Fitting a minibinder to a Nocardioides Hpt domain

A binder on an exposed helical surface has to cover nonpolar side chains while leaving the neighbouring charges either paired or in contact with water. An Hpt domain-containing protein from Nocardioides posed this problem, with aromatic and aliphatic residues lying among acidic and basic ones. A 74-residue minibinder was varied against it one swap at a time, each design being made from and compared with the best so far, called the template. All structures and binding changes described here were predicted by computation, and none was observed experimentally.

Target sequence: MSAVDATCLERLAHDVSSLPFVVAFVEKYDRLLPERVRRVVGHIAEGDLDQALDAVLSLRVSSTFVGAQELVELSRRVEDHLRTGDLVGAALRAALIHEAAQRTQRALTAFVSELRVTS

Starting binder sequence: MDEGFDSEAFKAFVERFARQAKESGISSDSVLEILEEVIEVAEELAKNSDGSSSKDDFIDFYYFFKRLLRRFRE

This is the structural model for those sequences.
Amino acid sequence: MSAVDATCLERLAHDVSSLPFVVAFVEKYDRLLPERVRRVVGHIAEGDLDQALDAVLSLRVSSTFVGAQELVELSRRVEDHLRTGDLVGAALRAALIHEAAQRTQRALTAFVSELRVTS
Amino acid sequence: MDEGFDSEAFKAFVERFARQAKESGISSDSVLEILEEVIEVAEELAKNSDGSSSKDDFIDFYYFFKRLLRRFRE
């Protein structure tokens, strides 16, 4: 599974009829991603189930719209653990999110760079 | 030439986003945070546009967006 589904980003560009919007939205997502990851990991570490669930849902939803399918899947796994009160399971899955976020950022950077070359 | 902002396309996108976010079970406050990111991107795009019609289209989208936020809080 690649970190980002380029087909998803292409569909977004078509749906909004604006490639500049897609570029700007991806860049904003990329800037906010480290903080979203920190919120997930931090709330799990503090045992704040409700806030951890909200943080991971925020990460999953924003990741869905940029096609960050690896983060979507990891967030879904963390979400499942949190809904059953399994903080240990949530923490183990969340430990994988940081590297997945780095892969996602690299893939999004490549996508934006390719759009700029072809435009 | 007018480029960079299609009010109806943005409305449809934001409606789809808001619906999917609500169905996910995310809190209203977190959905509003993400939607605010969308409006900030749209505003920047409109400011970088050369056409006065793009500015008018953004204003139309902005008021639609405010109405959506009110519905979402309910």

Design 1. As a variant of the starting binder, the design with F to V at position 17 was predicted to bind more strongly. In the binder's first helix, the phenylalanine had lain against target V61 and F65. Valine touched only F65, and binder I26 lost its contact with target S58. The ring may have crowded this spot, but the contacts alone did not explain the gain. This design became the template.

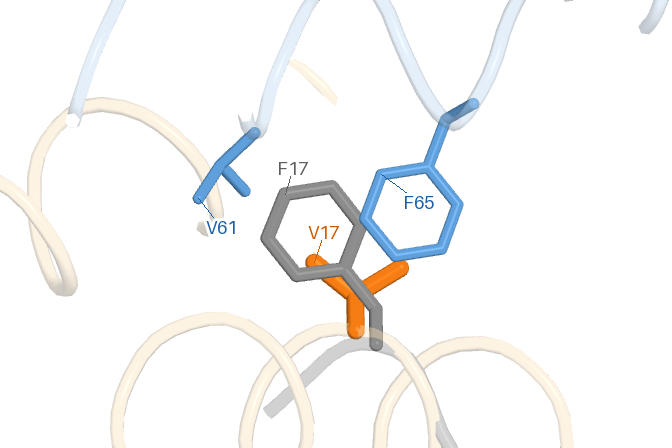
F to V at binder position 17, with the old side chain in gray, the new one in orange, and target V61 and F65 in blue. These views use one predicted model apiece and draw its polar contacts as dashes; only those that persist from model to model count as bonds in the text.

Design 2. The swap of E to D at position 37 left the binder's modelled grip as it was. The shorter acid, in the second helix, no longer reached target L32 but still met K28 and formed the salt bridge with R36. The charge pair probably mattered more than the extra methylene. The template kept E37.

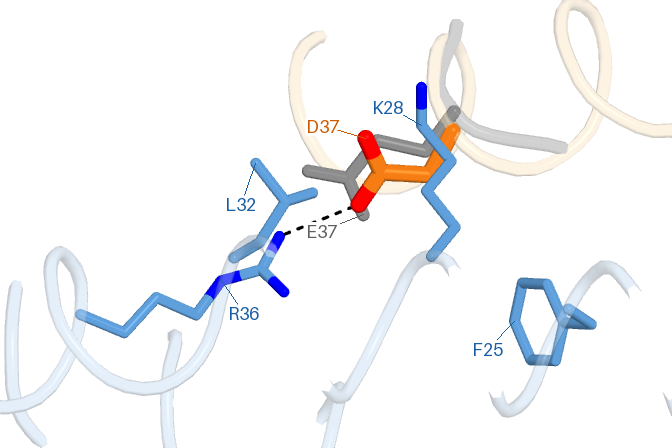
E to D at binder position 37, beside target F25, K28, L32 and R36.

Design 3. With F to I at position 13, the computed interaction lost strength against the template. This first-helix ring had nestled among target L12, V16, F21 and F65. The isoleucine design could not be placed reliably on the target, so its contacts were uncertain, but a smaller, branched side chain plausibly failed to fill that hydrophobic hollow. F13 stayed.

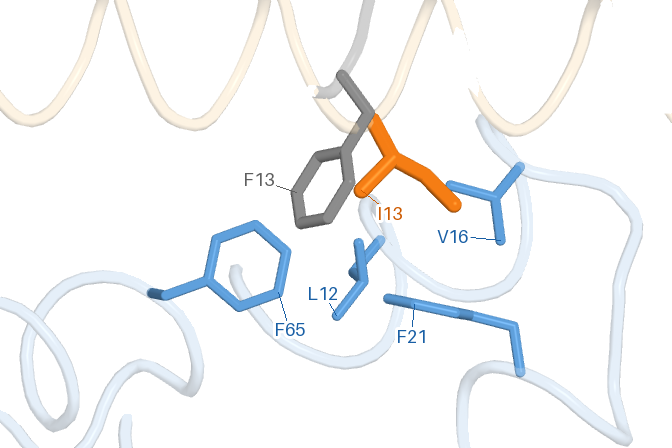
F to I at binder position 13, among target L12, V16, F21 and F65.

Design 4. The design with A to S at position 9 was predicted to be as effective a binder as the template. Either side chain rested on target V16 from the first helix, which suggested that a hydroxyl could be accommodated there without adding anything useful. Alanine was retained.

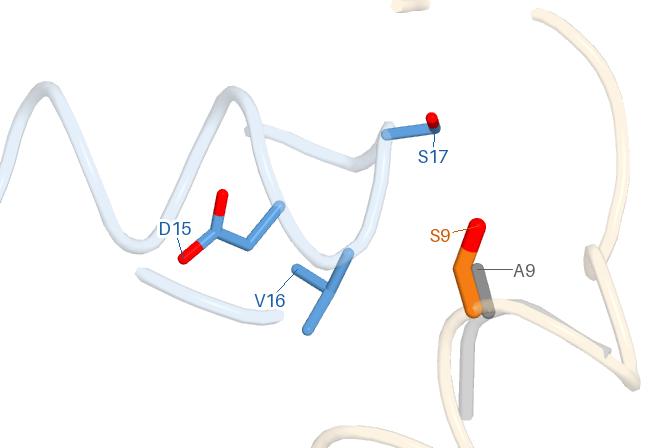
A to S at binder position 9, near target D15, V16 and S17.

Design 5. The binder was altered by F to M at position 10, and its expected hold on the target was unchanged. Methionine lay against target V16 and F21, just as this first-helix phenylalanine did in the template. A flexible nonpolar chain could apparently stand in for the ring. The swap was not carried forward.

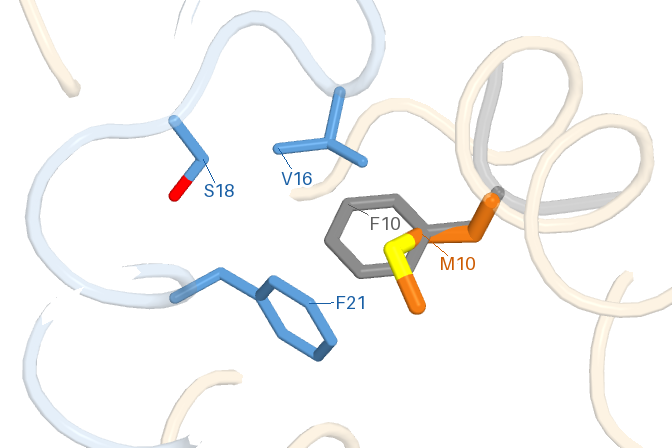
F to M at binder position 10, with target V16, S18 and F21.

Design 6. After D to N at position 2, the modelled interaction kept the strength of the template. The aspartate, in the loop at the binder's amino terminus, had touched target S18, whereas asparagine found no lasting partner. Neither that contact nor the charge seemed to count for much, and D2 remained.

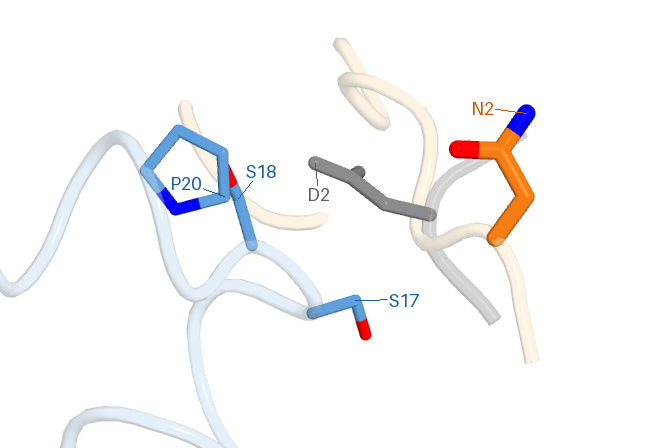
D to N at binder position 2, near target S17, S18 and P20.

Design 7. Swapping L to V at position 45 gave a stronger predicted binder than the template. Leucine had extended from the second helix to target P20 and F21, while valine in this design met F21 alone. The more compact side chain perhaps sat more comfortably against the ring, although the contacts offered no clear cause. V45 joined V17 in the template.

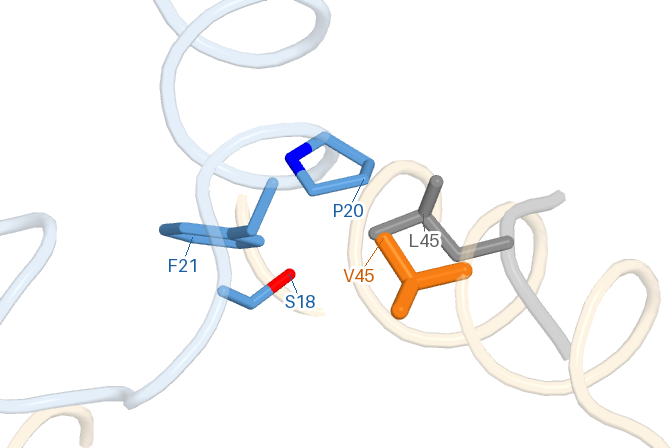
L to V at binder position 45, beside target S18, P20 and F21.

Design 8. The binder was altered by I to M at position 26, and its computed grip tightened. From the loop between the first and second helices, isoleucine had touched target L57. Methionine kept that contact and also reached V61, although binder V38 parted from target F25. The longer, unbranched chain presumably covered this nonpolar patch better. M26 was carried forward.

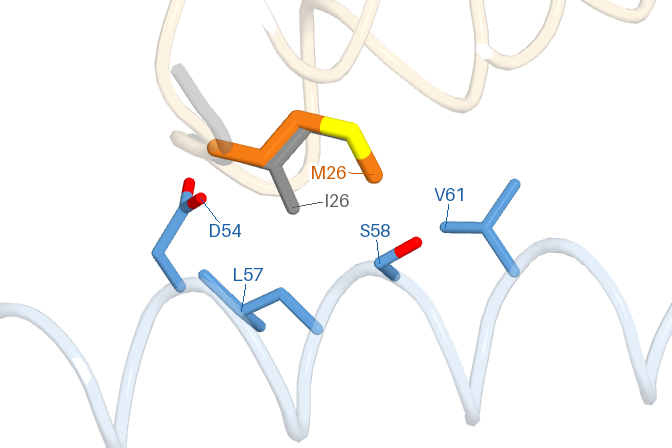
I to M at binder position 26, with target D54, L57, S58 and V61.

Design 9. With F to L at position 10, the predicted interaction was about as strong as the template's. Leucine stayed on target F21 but gave up V16, and the backbone of binder G4 gained a hydrogen bond to target S18. Taken with the methionine design, this implied that the position accepted various sizeable hydrophobic groups. The template kept F10.

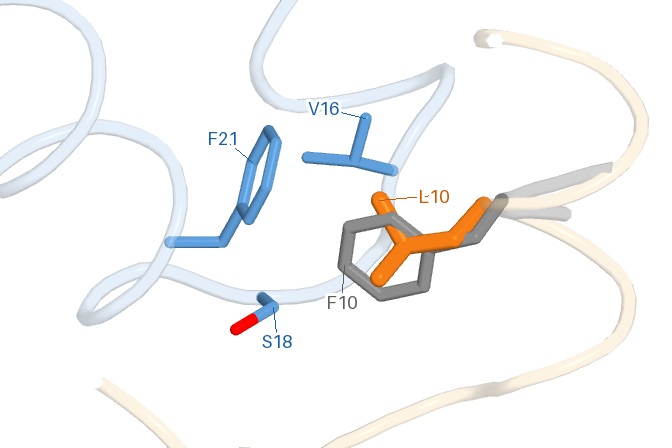
F to L at binder position 10, with target V16, S18 and F21.

Design 10. The design carrying A to F at position 42 was an equally effective binder in the model. Alanine in the second helix had only grazed target F21, and the much larger phenylalanine did no more. The added ring apparently found little target surface to bury, and it was not adopted.

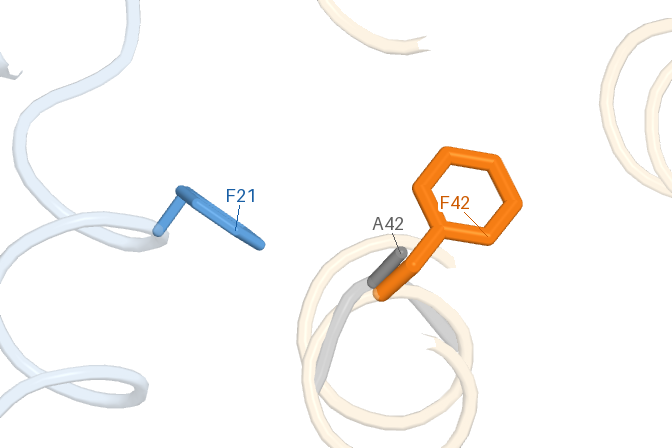
A to F at binder position 42, near target F21.

Design 11. The swap of V to S at position 41 tightened the binder's predicted hold. Valine, in the second helix, had pressed against target F21, A24, F25 and K28. Serine let go of K28, kept the others and formed a hydrogen bond to the backbone of F25. Binder E37 also gained contact with target F25, and binder V38 with target F21 and F25. The small polar residue may have helped both through its hydrogen bond and by letting its neighbours settle closer. S41 entered the template.

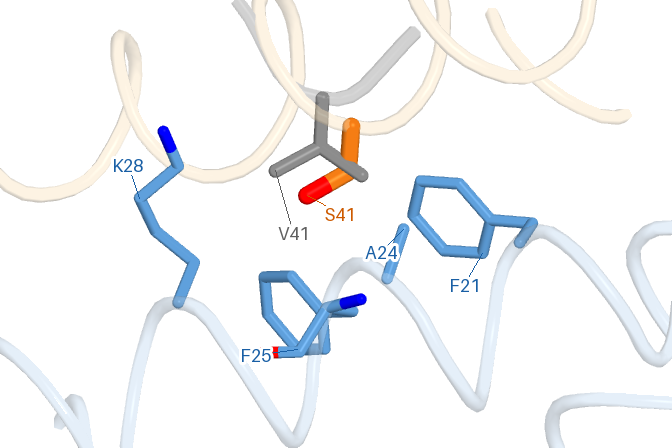
V to S at binder position 41, among target F21, A24, F25 and K28.

Design 12. With S to A at position 24, the computed interaction held its strength. Both residues, late in the first helix, merely brushed target L57, R60, V61 and R83, so the hydroxyl appeared dispensable. A new contact between binder R16 and target F65 brought no evident benefit, and S24 stayed.

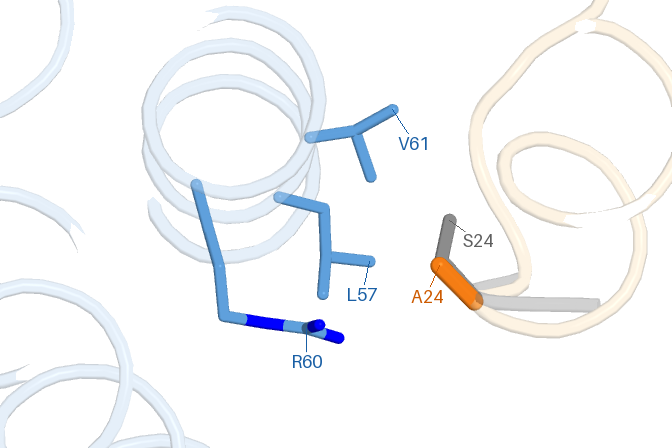
S to A at binder position 24, near target L57, R60 and V61.

Design 13. As a variant of the template, S to T at position 27 was expected to bind equally well. Threonine preserved this loop residue's backbone and side-chain hydrogen bonds to target D54 and also leaned against it, while binder S30 gained a hydrogen bond to target S58. Serine probably supplied what the carboxylate needed already, and it was retained.

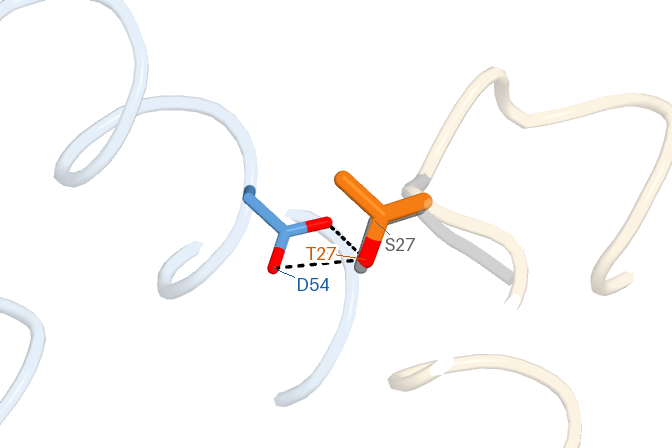
S to T at binder position 27, beside target D54.

Design 14. The binder was altered by E to M at position 40, and its modelled grip stayed the same. Methionine still lay along target K28 from the second helix but could not form the glutamate's salt bridge. Binder E44 paired with that lysine instead, possibly compensating, while binder A42 lost touch with target F21. The template kept E40.

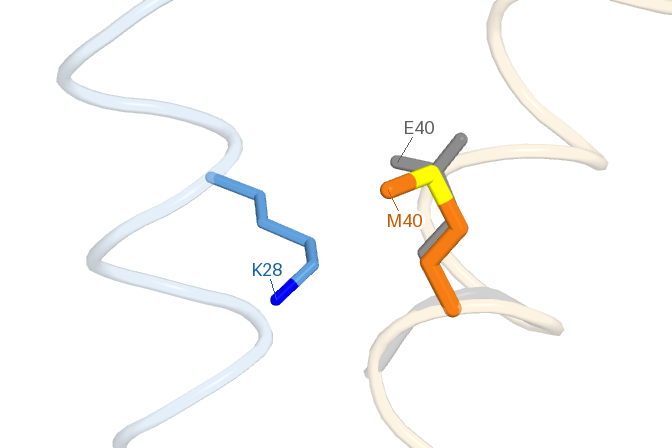
E to M at binder position 40, beside target K28.

Design 15. After A to G at position 9, the predicted interaction was weaker than the template's. Alanine had rested on target V16, whereas glycine scarcely reached D15 or V16. Binder F13 also lost target V16, and binder S41 lost its hydrogen bond to target F25, although the backbones of binder D6 and target V16 became hydrogen bonded. Since serine had been tolerated, the position probably needed a beta carbon, for packing or for helix stability. A9 remained.

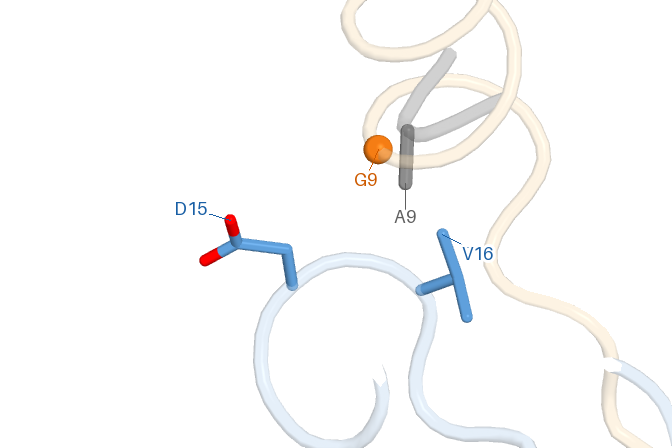
A to G at binder position 9, near target D15 and V16.

Design 16. Swapping Q to L at position 20 gave a binder computed to be as effective as the template. Glutamine in the first helix had touched target F65, and leucine spread over V61 and T64 as well. Binder V38 meanwhile lost contact with target F21, which may have offset the wider coverage. The swap was not kept.

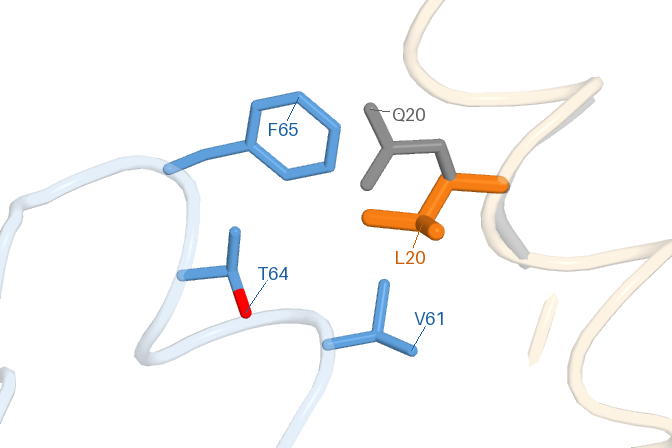
Q to L at binder position 20, with target V61, T64 and F65.

The best overall was design 11, which combined F to V at position 17, I to M at position 26, V to S at position 41 and L to V at position 45. It was predicted to bind far better than the starting binder, and its interface was modelled with confidence.

Final binder sequence: MDEGFDSEAFKAFVERVARQAKESGMSSDSVLEILEEVIESAEEVAKNSDGSSSKDDFIDFYYFFKRLLRRFRE

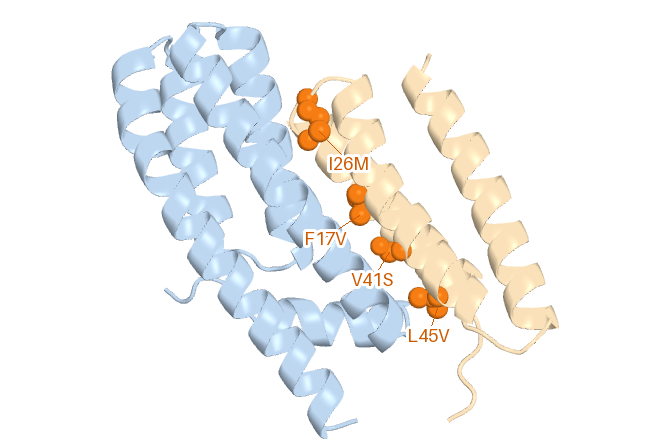
The final complex, with the target in pale blue, the binder in pale orange and the side chains that differ from the start as orange spheres.

The predictions favored a binder that covered the target's nonpolar surface, around F21, F25, V61 and F65, with side chains of well-matched size. On the binder, this meant an aromatic ring at position 13, a sizeable hydrophobic residue at 10, alanine or serine at 9, and compact valines at 17 and 45. Methionine was favored at 26, where it reached target L57 and V61, and serine at 41, where it hydrogen bonded to the backbone of target F25.

Around this core, the favored model had binder hydroxyls at 27 and 30 facing target D54, and binder R16, E33, E37 and E40 paired with target D15, R39, R36 and K28, respectively. Of these binder positions only 27, 37 and 40 were varied, and each tolerated its swap. The predictions argued against trading the ring at 13 for isoleucine or placing glycine at 9, and they gave no reward for extra hydrophobic surface at 20 or 42.